Substitutions in a minibinder against a mycothiol-dependent maleylpyruvate isomerase metal-binding domain-containing protein from Actinomycetes

Target sequence: MDITAWANAIEESGHRLAEAAETAGPLTEVPACPGWQVRDLLLHTGGVHRWAREFVSGRTVPLELPEAHDIADDIPTDSELPEWLRVGCTALVASVRSAPHDLRCWTFLRASSPLAHWARRQAHETTVHRVDAEAAAGKVGPVEPALAADGIDELLDCFAVRSQRMRLESPHTLHVSATDTGSDWTVLISNGRPVVRRGGPDGAADTTLRGTAHELYLALWNRAPLWPLHVAGDATVVEAWPRLLHVRWN

Starting binder: SMASEIFNEVIGDSGMDEKELRAYLREAVKEKHREEGGEVTEEFLEQLEKDIDLTFEMNEKLFKFYGF

This is the structural model for those sequences.
């Protein structure tokens, strides 16, 4: 995906997030974020968008990550929160679209450029939380296959490789295969830092996990169970997935 | 910083531990600085160590924020 596609994903997912939040209501519990209500999800996501926009505007040094307590000191009312999210999301999208391609700013994940880093990170921040809001509203809509495959790639290539929890005493090769996009990944899990490669294993994997990009996206981000997916070989790593890698927002 | 950019590029491709990564970053940042016409001064080296320390500090904070 390119900057334009990521910016479009932020915009679309932000719109759907706010709409689902209005449908669910501010006090509805967020199924994937225990202890959160929809108002907490809106406040978190709108805060993260404003934080990200600082870097898209050219900030070169880290900024403290938003915490619910710090956001609470300047909170809109429950009825104002969906529009507050829309305003911050629209401003972020405009900033991404207008930013120079040679933007220099602080980043924290591997990417082709600093602007690509923020566009991609915010596309998946917003899309995962759109799913969270839609689950709270009672109906999760589809994630577009190319966006879903990109989100699997970010999760594995950028987050999994830095995990302190993804460890096994004996080496284990996990093959992840998106059946509709043809994208696949190989993850070596051992007693050290995980190794991730795009593409299939050189030989037989210990485990092959198959599904559509949408199904894999939700399952690997812990927004859906993994057991409905097709699993070949040793299923223990699939059963352990929430313990091995679970991206949780506070 | 140049240190954080190189860290983000290499962390997923290497089996290096933290000590090895710090040593790699020192040499890689010095090399890139020279290629851009810069001089490796004592002041540059002092700032480089601060940049490397901040890189590892922020990696830990992001781990806690995202929970991975």
């Amino acid at each position: 995906m390119d900057i334009t596609a990521w910016a479009n994903a932020i915009e679309e997912s932000g719109h759907r997030l706010a709409e689902a939040a209005e449908t669910a209501g501010p006090l509805t519990e967020v199924p994937a974020c225990p202890g959160w209500q929809v108002r907490d999800l809106l406040l978190h996501t709108g805060g993260v968008h404003r934080w990200a926009r600082e870097f898209v505007s050219g900030r070169t040094v880290p900024l403290e990550l938003p915490e619910a307590h710090d956001i609470a000191d300047d909170i809109p009312t429950d009825s104002e929160l969906p529009e507050w999210l829309r305003v911050g999301c629209t401003a972020l999208v405009a900033s991404v679209r207008s930013a120079p391609h040679d933007l220099r700013c602080w980043t924290f994940l591997r990417a082709s450029s600093p602007l690509a880093h923020w566009a991609r990170r915010q596309a998946h921040e917003t899309t995962v939380h759109r799913v969270d809001a839609e689950a709270a509203a009672g109906k999760v809509g589809p994630v577009e296959p190319a966006l879903a495959a990109d989100g699997i790639d970010e999760l594995l290539d950028c987050f999994a490789v830095r995990s302190q929890r993804m460890r096994l005493e004996s080496p284990h090769t996990l093959h992840v295969s998106a059946t509709d996009t043809g994208s696949d990944w190989t993850v070596l899990i051992s007693n050290g830092r995980p190794v991730v490669r795009r593409g299939g294993p050189d030989g037989a994997a210990d485990t092959t996990l198959r599904g559509t990009a949408h199904e894999l996206y939700l399952a690997l981000w812990n927004r859906a169970p993994l057991w409905p997916l097709h699993v070949a070989g040793d299923a223990t790593v699939v059963e352990a997935w929430p313990r091995l890698l679970h991206v949780r927002w506070n | 910083s140049m240190a954080s950019e190189i860290f983000n590029e290499v962390i997923g491709d290497s089996g290096m531990d933290e000590k090895e990564l710090r040593a790699y970053l020192r040499e890689a940042v010095k090399e890139k600085h020279r290629e851009e016409g810069g001089e490796v001064t004592e002041e540059f080296l002092e700032q480089l160590e601060k940049d490397i320390d901040l890189t590892f500090e922020m990696n830990e904070k992001l781990f806690k924020f995202y929970g991975f």

All structures and outcomes below were predicted by computation, and none was confirmed by experiment.

Round 1. G15→D, in the loop after the binder's first helix, increased predicted affinity and was carried forward. Glycine had made no consistent contact, whereas aspartate grazed target R193. Opposite charges may have helped, although so marginal a contact did not establish the cause.

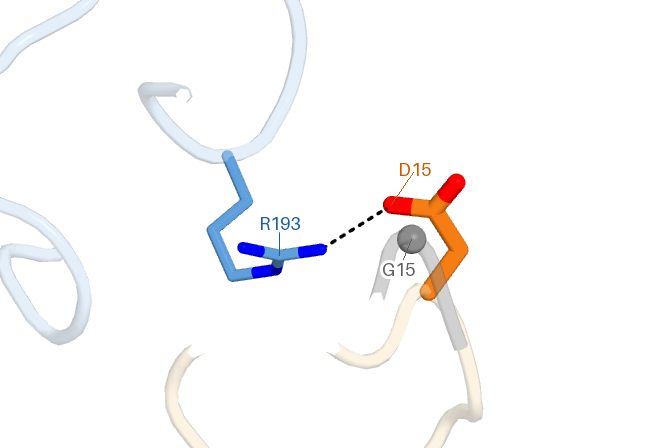
G15→D near target R193, with the old side chain gray, the new one orange and target residues blue. Here and below, any dashes link polar atoms that lie close in one sampled model; the discussion ignores those that don't recur across predictions.

Round 2. K61→N, in the third helix, was strongly disfavored by the calculation and was dropped. Lysine had formed a salt bridge with target E64, which the shorter, neutral asparagine scarcely reached. Binder Y66 also lost its hydrogen bond to target R121, suggesting that the ion pair helped seat the helix.

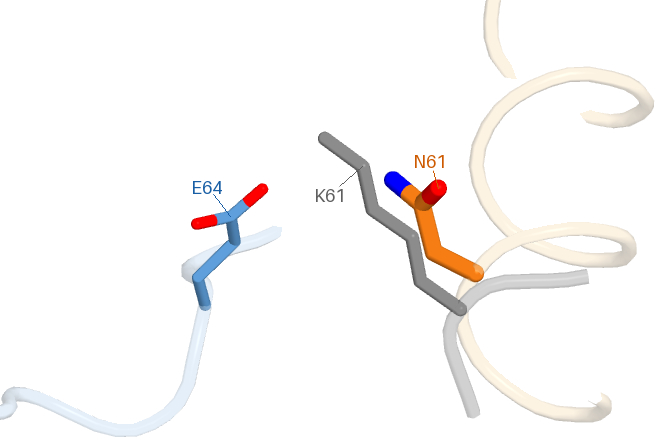
K61→N beside target E64.

Round 3. With S4→N in the first helix, predicted affinity increased, giving a new running best. Serine had only brushed target W106, but asparagine hydrogen-bonded to the backbone of target T107. The longer amide side chain probably reached a polar group that serine could not.

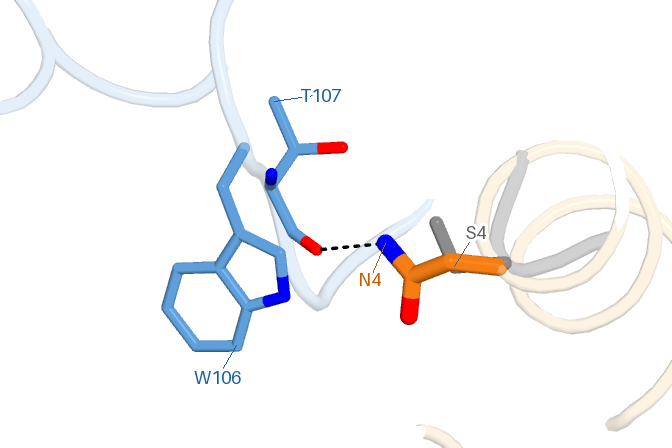
S4→N with target W106 and T107.

Round 4. N8→R + F65→M + Y66→F, spanning the first and third helices, sharply decreased predicted affinity and was discarded. Arginine lay along target residues T107 to R110 but lacked asparagine's hydrogen bond to the T107 backbone. Methionine gave up target V48 and W249, and phenylalanine, having no hydroxyl, lost the bond to target R121. Any of these losses could have contributed.

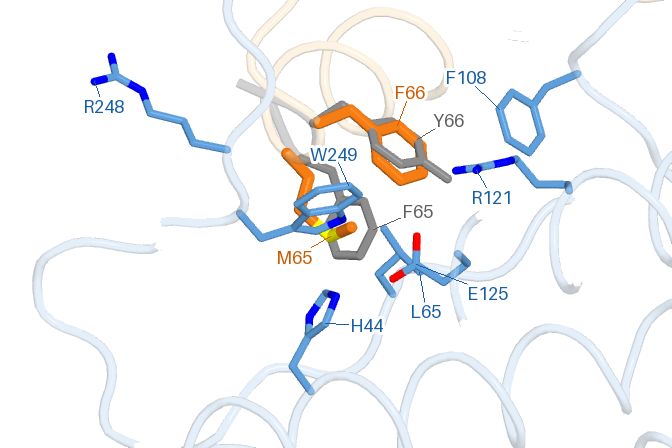
Y66→F and F65→M among target H44, L65, F108, R121 and W249.

Round 5. L54→V + F65→K + F68→I, in the third helix and the tail after it, left predicted affinity essentially unchanged, so the running best stood. Valine still rested against target P62, as leucine had. Lysine left target H44, V48 and L65 but kept W249 and hydrogen-bonded to N250. Isoleucine kept target F159 and V247, lost L245 and added a backbone bond to Q164. New polar contacts may have offset lost hydrophobic ones.

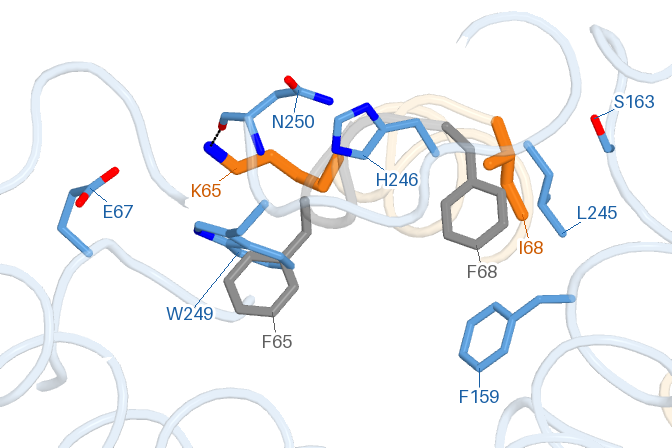
F65→K and F68→I with target F159, S163, L245, W249 and N250.

Round 6. The calculation disfavored Y66→V, at the end of the third helix, and tyrosine stayed. Valine still touched target R121 and F159 but lost F108, W249, the hydrogen bond to R121 and the backbone pairing with R248. A small branched residue apparently could not span this site.

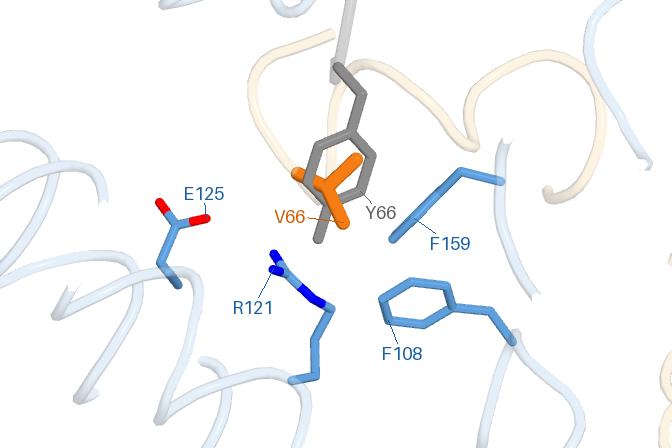
Y66→V with target F108, R121, E125 and F159, the old binder overlaid on the new pose.

Round 7. Predicted affinity decreased with N4→T + F63→K + Y66→F, and the set was not kept. Threonine lost the bond to the target T107 backbone. In the third helix, F63 had lain against target R162 and Q164, whereas lysine only skimmed Q164. Phenylalanine at 66 again lacked the bond to target R121. A new salt bridge from binder D15 to target R193 evidently did not compensate.

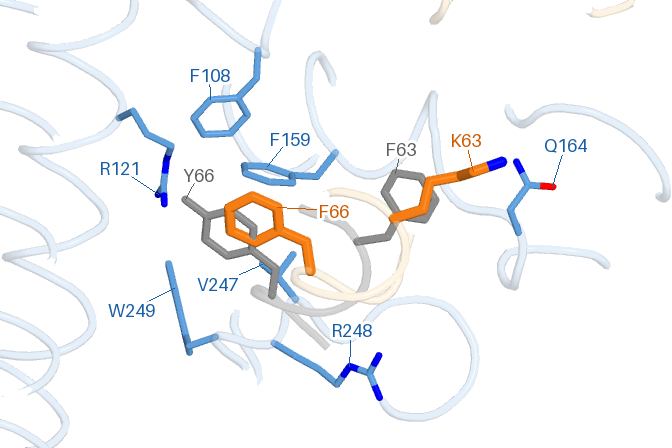
Y66→F and F63→K with target F108, R121, F159, Q164 and W249.

Round 8. N4→L + E9→A + F65→Y was heavily disfavored by the calculation and set aside. Leucine traded the target T107 hydrogen bond for contact with W106, while first-helix position 9 remained peripheral. Tyrosine kept most of phenylalanine's neighbors and added backbone bonds to target N250, but binder Y66 disengaged from target R121. The lost polar anchors may have mattered, though no substitution was isolated.

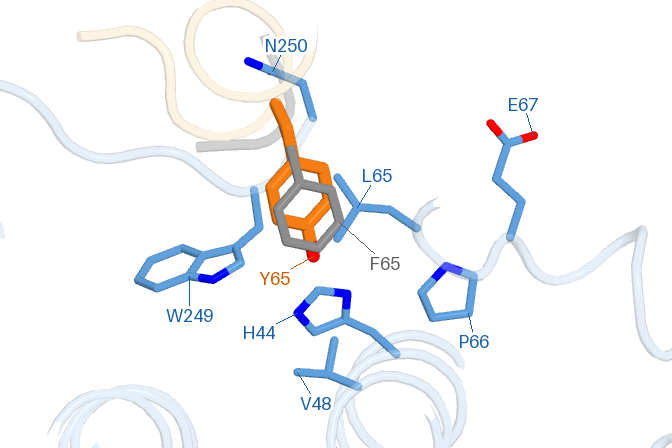
F65→Y among target H44, V48, L65, W249 and N250.

Round 9. E9→L + D17→N + L62→M increased predicted affinity, and all three entered the running best. Position 9 stayed at the fringe of target R110, and loop position 17 had no persistent contact before or after. In the third helix, methionine kept leucine's contacts with target L65, W106 and F108 and also reached W51. Binder N59 gained a bond to the target F108 backbone. Flexible methionine plausibly suited this aromatic cluster, but removing two negative charges could also have contributed.

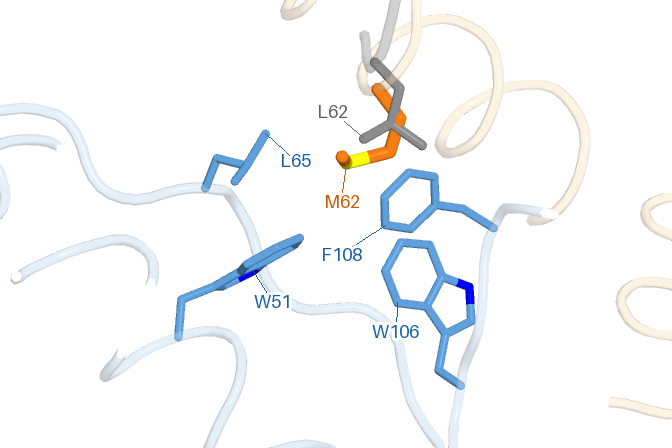
L62→M among target W51, L65, W106 and F108.

Round 10. D13→I, at the end of the first helix, decreased predicted affinity and was not adopted. Aspartate's salt bridge to target R110 gave way to glancing contacts with R110 and R193. A hydrocarbon side chain cannot pair with arginine's charge, which probably explained the loss.

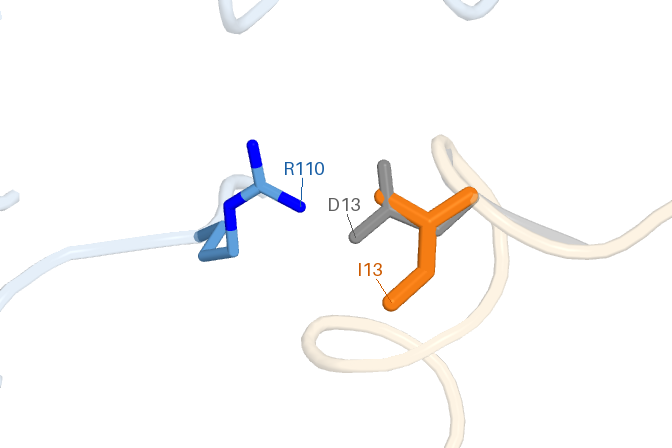
D13→I beside target R110.

Round 11. Y66→R was disfavored by the calculation, leaving the running best intact. Arginine lay against target W249 and bonded to its backbone, abandoning tyrosine's contacts with target F108, R121, F159, V247 and R248. A cation was presumably ill suited to a largely hydrophobic site bordered by arginine.

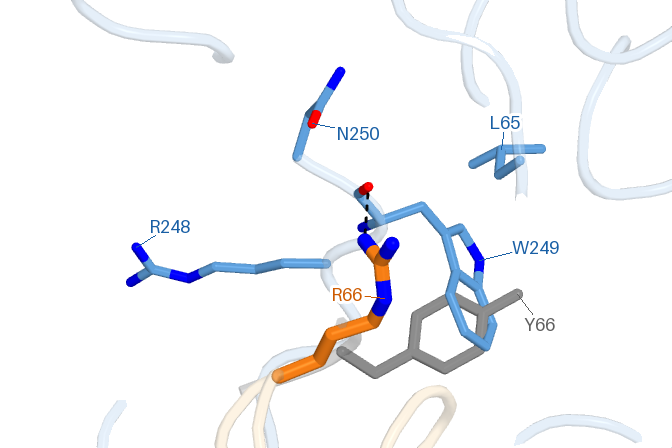
Y66→R with target L65, R248, W249 and N250, the old binder overlaid on the new pose.

Round 12. F65→W made no appreciable difference to predicted affinity, and phenylalanine was retained. Tryptophan preserved the contacts with target H44, L65 and W249, adding V48 and a backbone bond to N250. The site appeared to accommodate a larger ring without rewarding it.

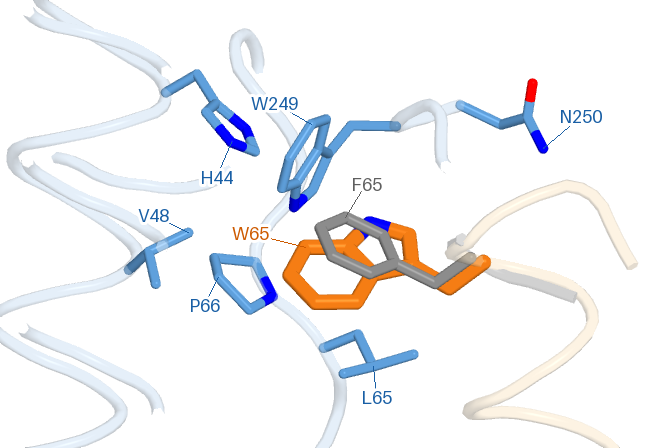
F65→W among target H44, V48, L65, W249 and N250.

Round 13. Predicted affinity decreased steeply with N4→I + N8→E + L9→Q, all in the first helix, and the set was rejected. The binder could not be placed reliably, so its new contacts were unknown. Both asparagines had hydrogen-bonded to the target T107 backbone, whereas L9 had been peripheral. Neither isoleucine nor charged glutamate offers a side-chain donor, a possible reason for the result.

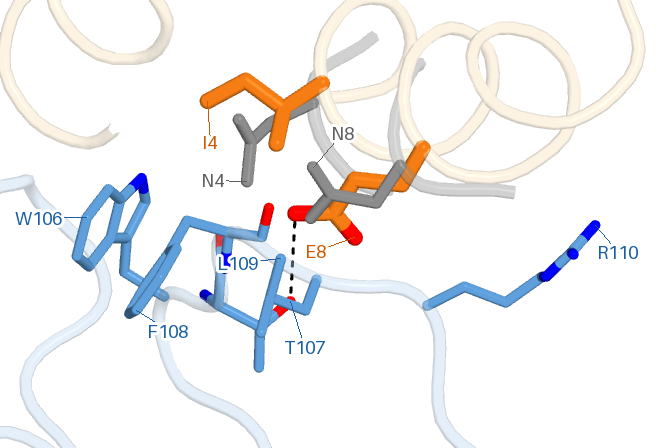
N8→E and N4→I near target residues W106 to R110.

Round 14. F63→L decreased predicted affinity and went no further. The ring had nestled against target L109, F159 and R162, while leucine made only faint contact with R162. Hydrophobicity alone seemed insufficient here without the reach of the aromatic ring.

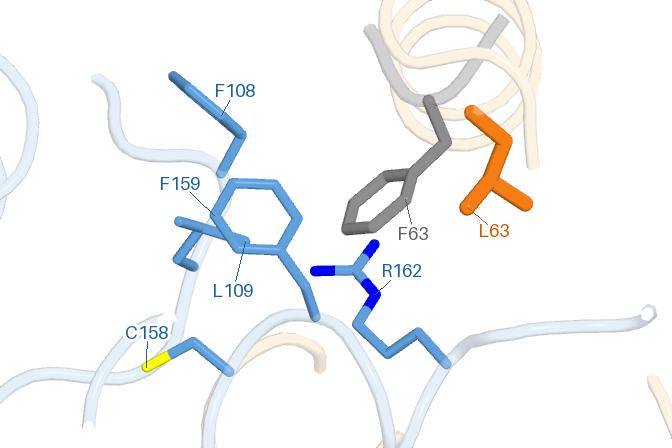
F63→L with target F108, L109, C158, F159 and R162.

Round 15. The calculation strongly disfavored Y66→H, so tyrosine remained. Histidine kept target F108, F159 and a hydrogen bond to R121, but lost V247 and the backbone pairing with R248. Bonding to R121 was thus apparently not enough, and tyrosine's length and nonpolar surface probably mattered too.

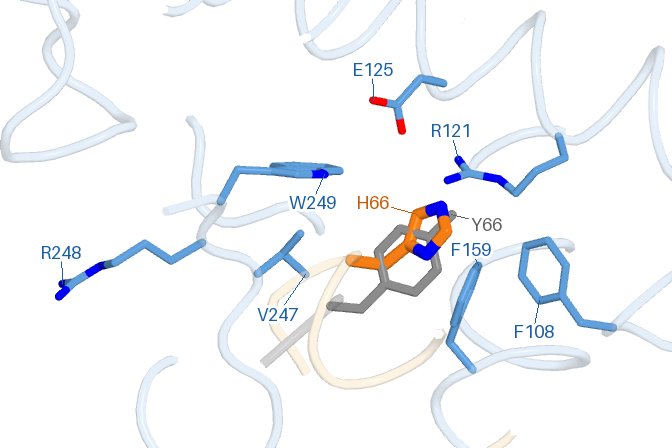
Y66→H among target F108, R121, F159, V247 and R248.

Round 16. D13→R + G67→M + F68→L brought a large decrease in predicted affinity and was not retained. Arginine found a salt bridge with target D157 but placed like charge beside R110, aspartate's former partner. In the tail, methionine touched target F159, where glycine had only grazed R248. Leucine shifted to target H246 and R248, leaving the F159, L245 and V247 patch that phenylalanine had covered. Repulsion and a rearranged tail may both have contributed.

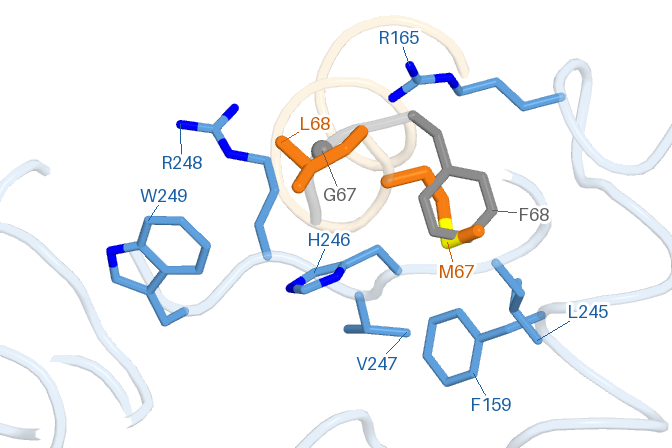
F68→L and G67→M with target F159, L245, H246, V247 and R248.

The best design overall came from round 9 and carried S4→N + E9→L + G15→D + D17→N + L62→M. Its interface was confidently modelled, and its predicted affinity was far above that of the starting binder.

Final binder: SMANEIFNLVIGDSDMNEKELRAYLREAVKEKHREEGGEVTEEFLEQLEKDIDLTFEMNEKMFKFYGF

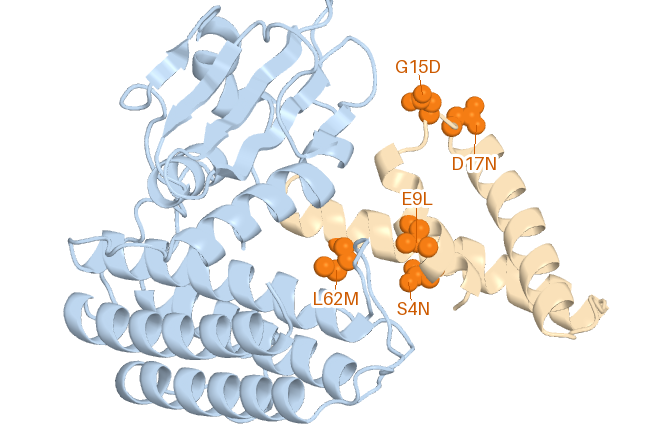
The final complex, with the target pale blue, the binder pale orange and side chains that differ from the start as orange spheres.

The predictions favored a hydrophobic, largely aromatic face on the binder's third helix and tail. Tyrosine at 66 outperformed every replacement, combining contact with target F108, F159 and V247 with hydrogen bonds to R121 and R248. Phenylalanine at 63 suited target L109, F159 and R162. Methionine at 62, among target W51, W106 and F108, and phenylalanine at 68, against target F159, L245 and V247, completed this face, though neither position was varied alone. Position 65 accepted either phenylalanine or tryptophan.

Around that core, the calculation favored asparagine at binder position 4 for the target T107 backbone, with N8 bonding alongside it. It also favored complementary charges: binder D13 against target R110, K61 against target E64, and D15 near target R193. The changes it disfavored, and so the ones to avoid, were breaking the salt bridges at 13 and 61, shrinking the rings at 63 and 66, putting a cation at 66, and combinations that removed the first-helix asparagines.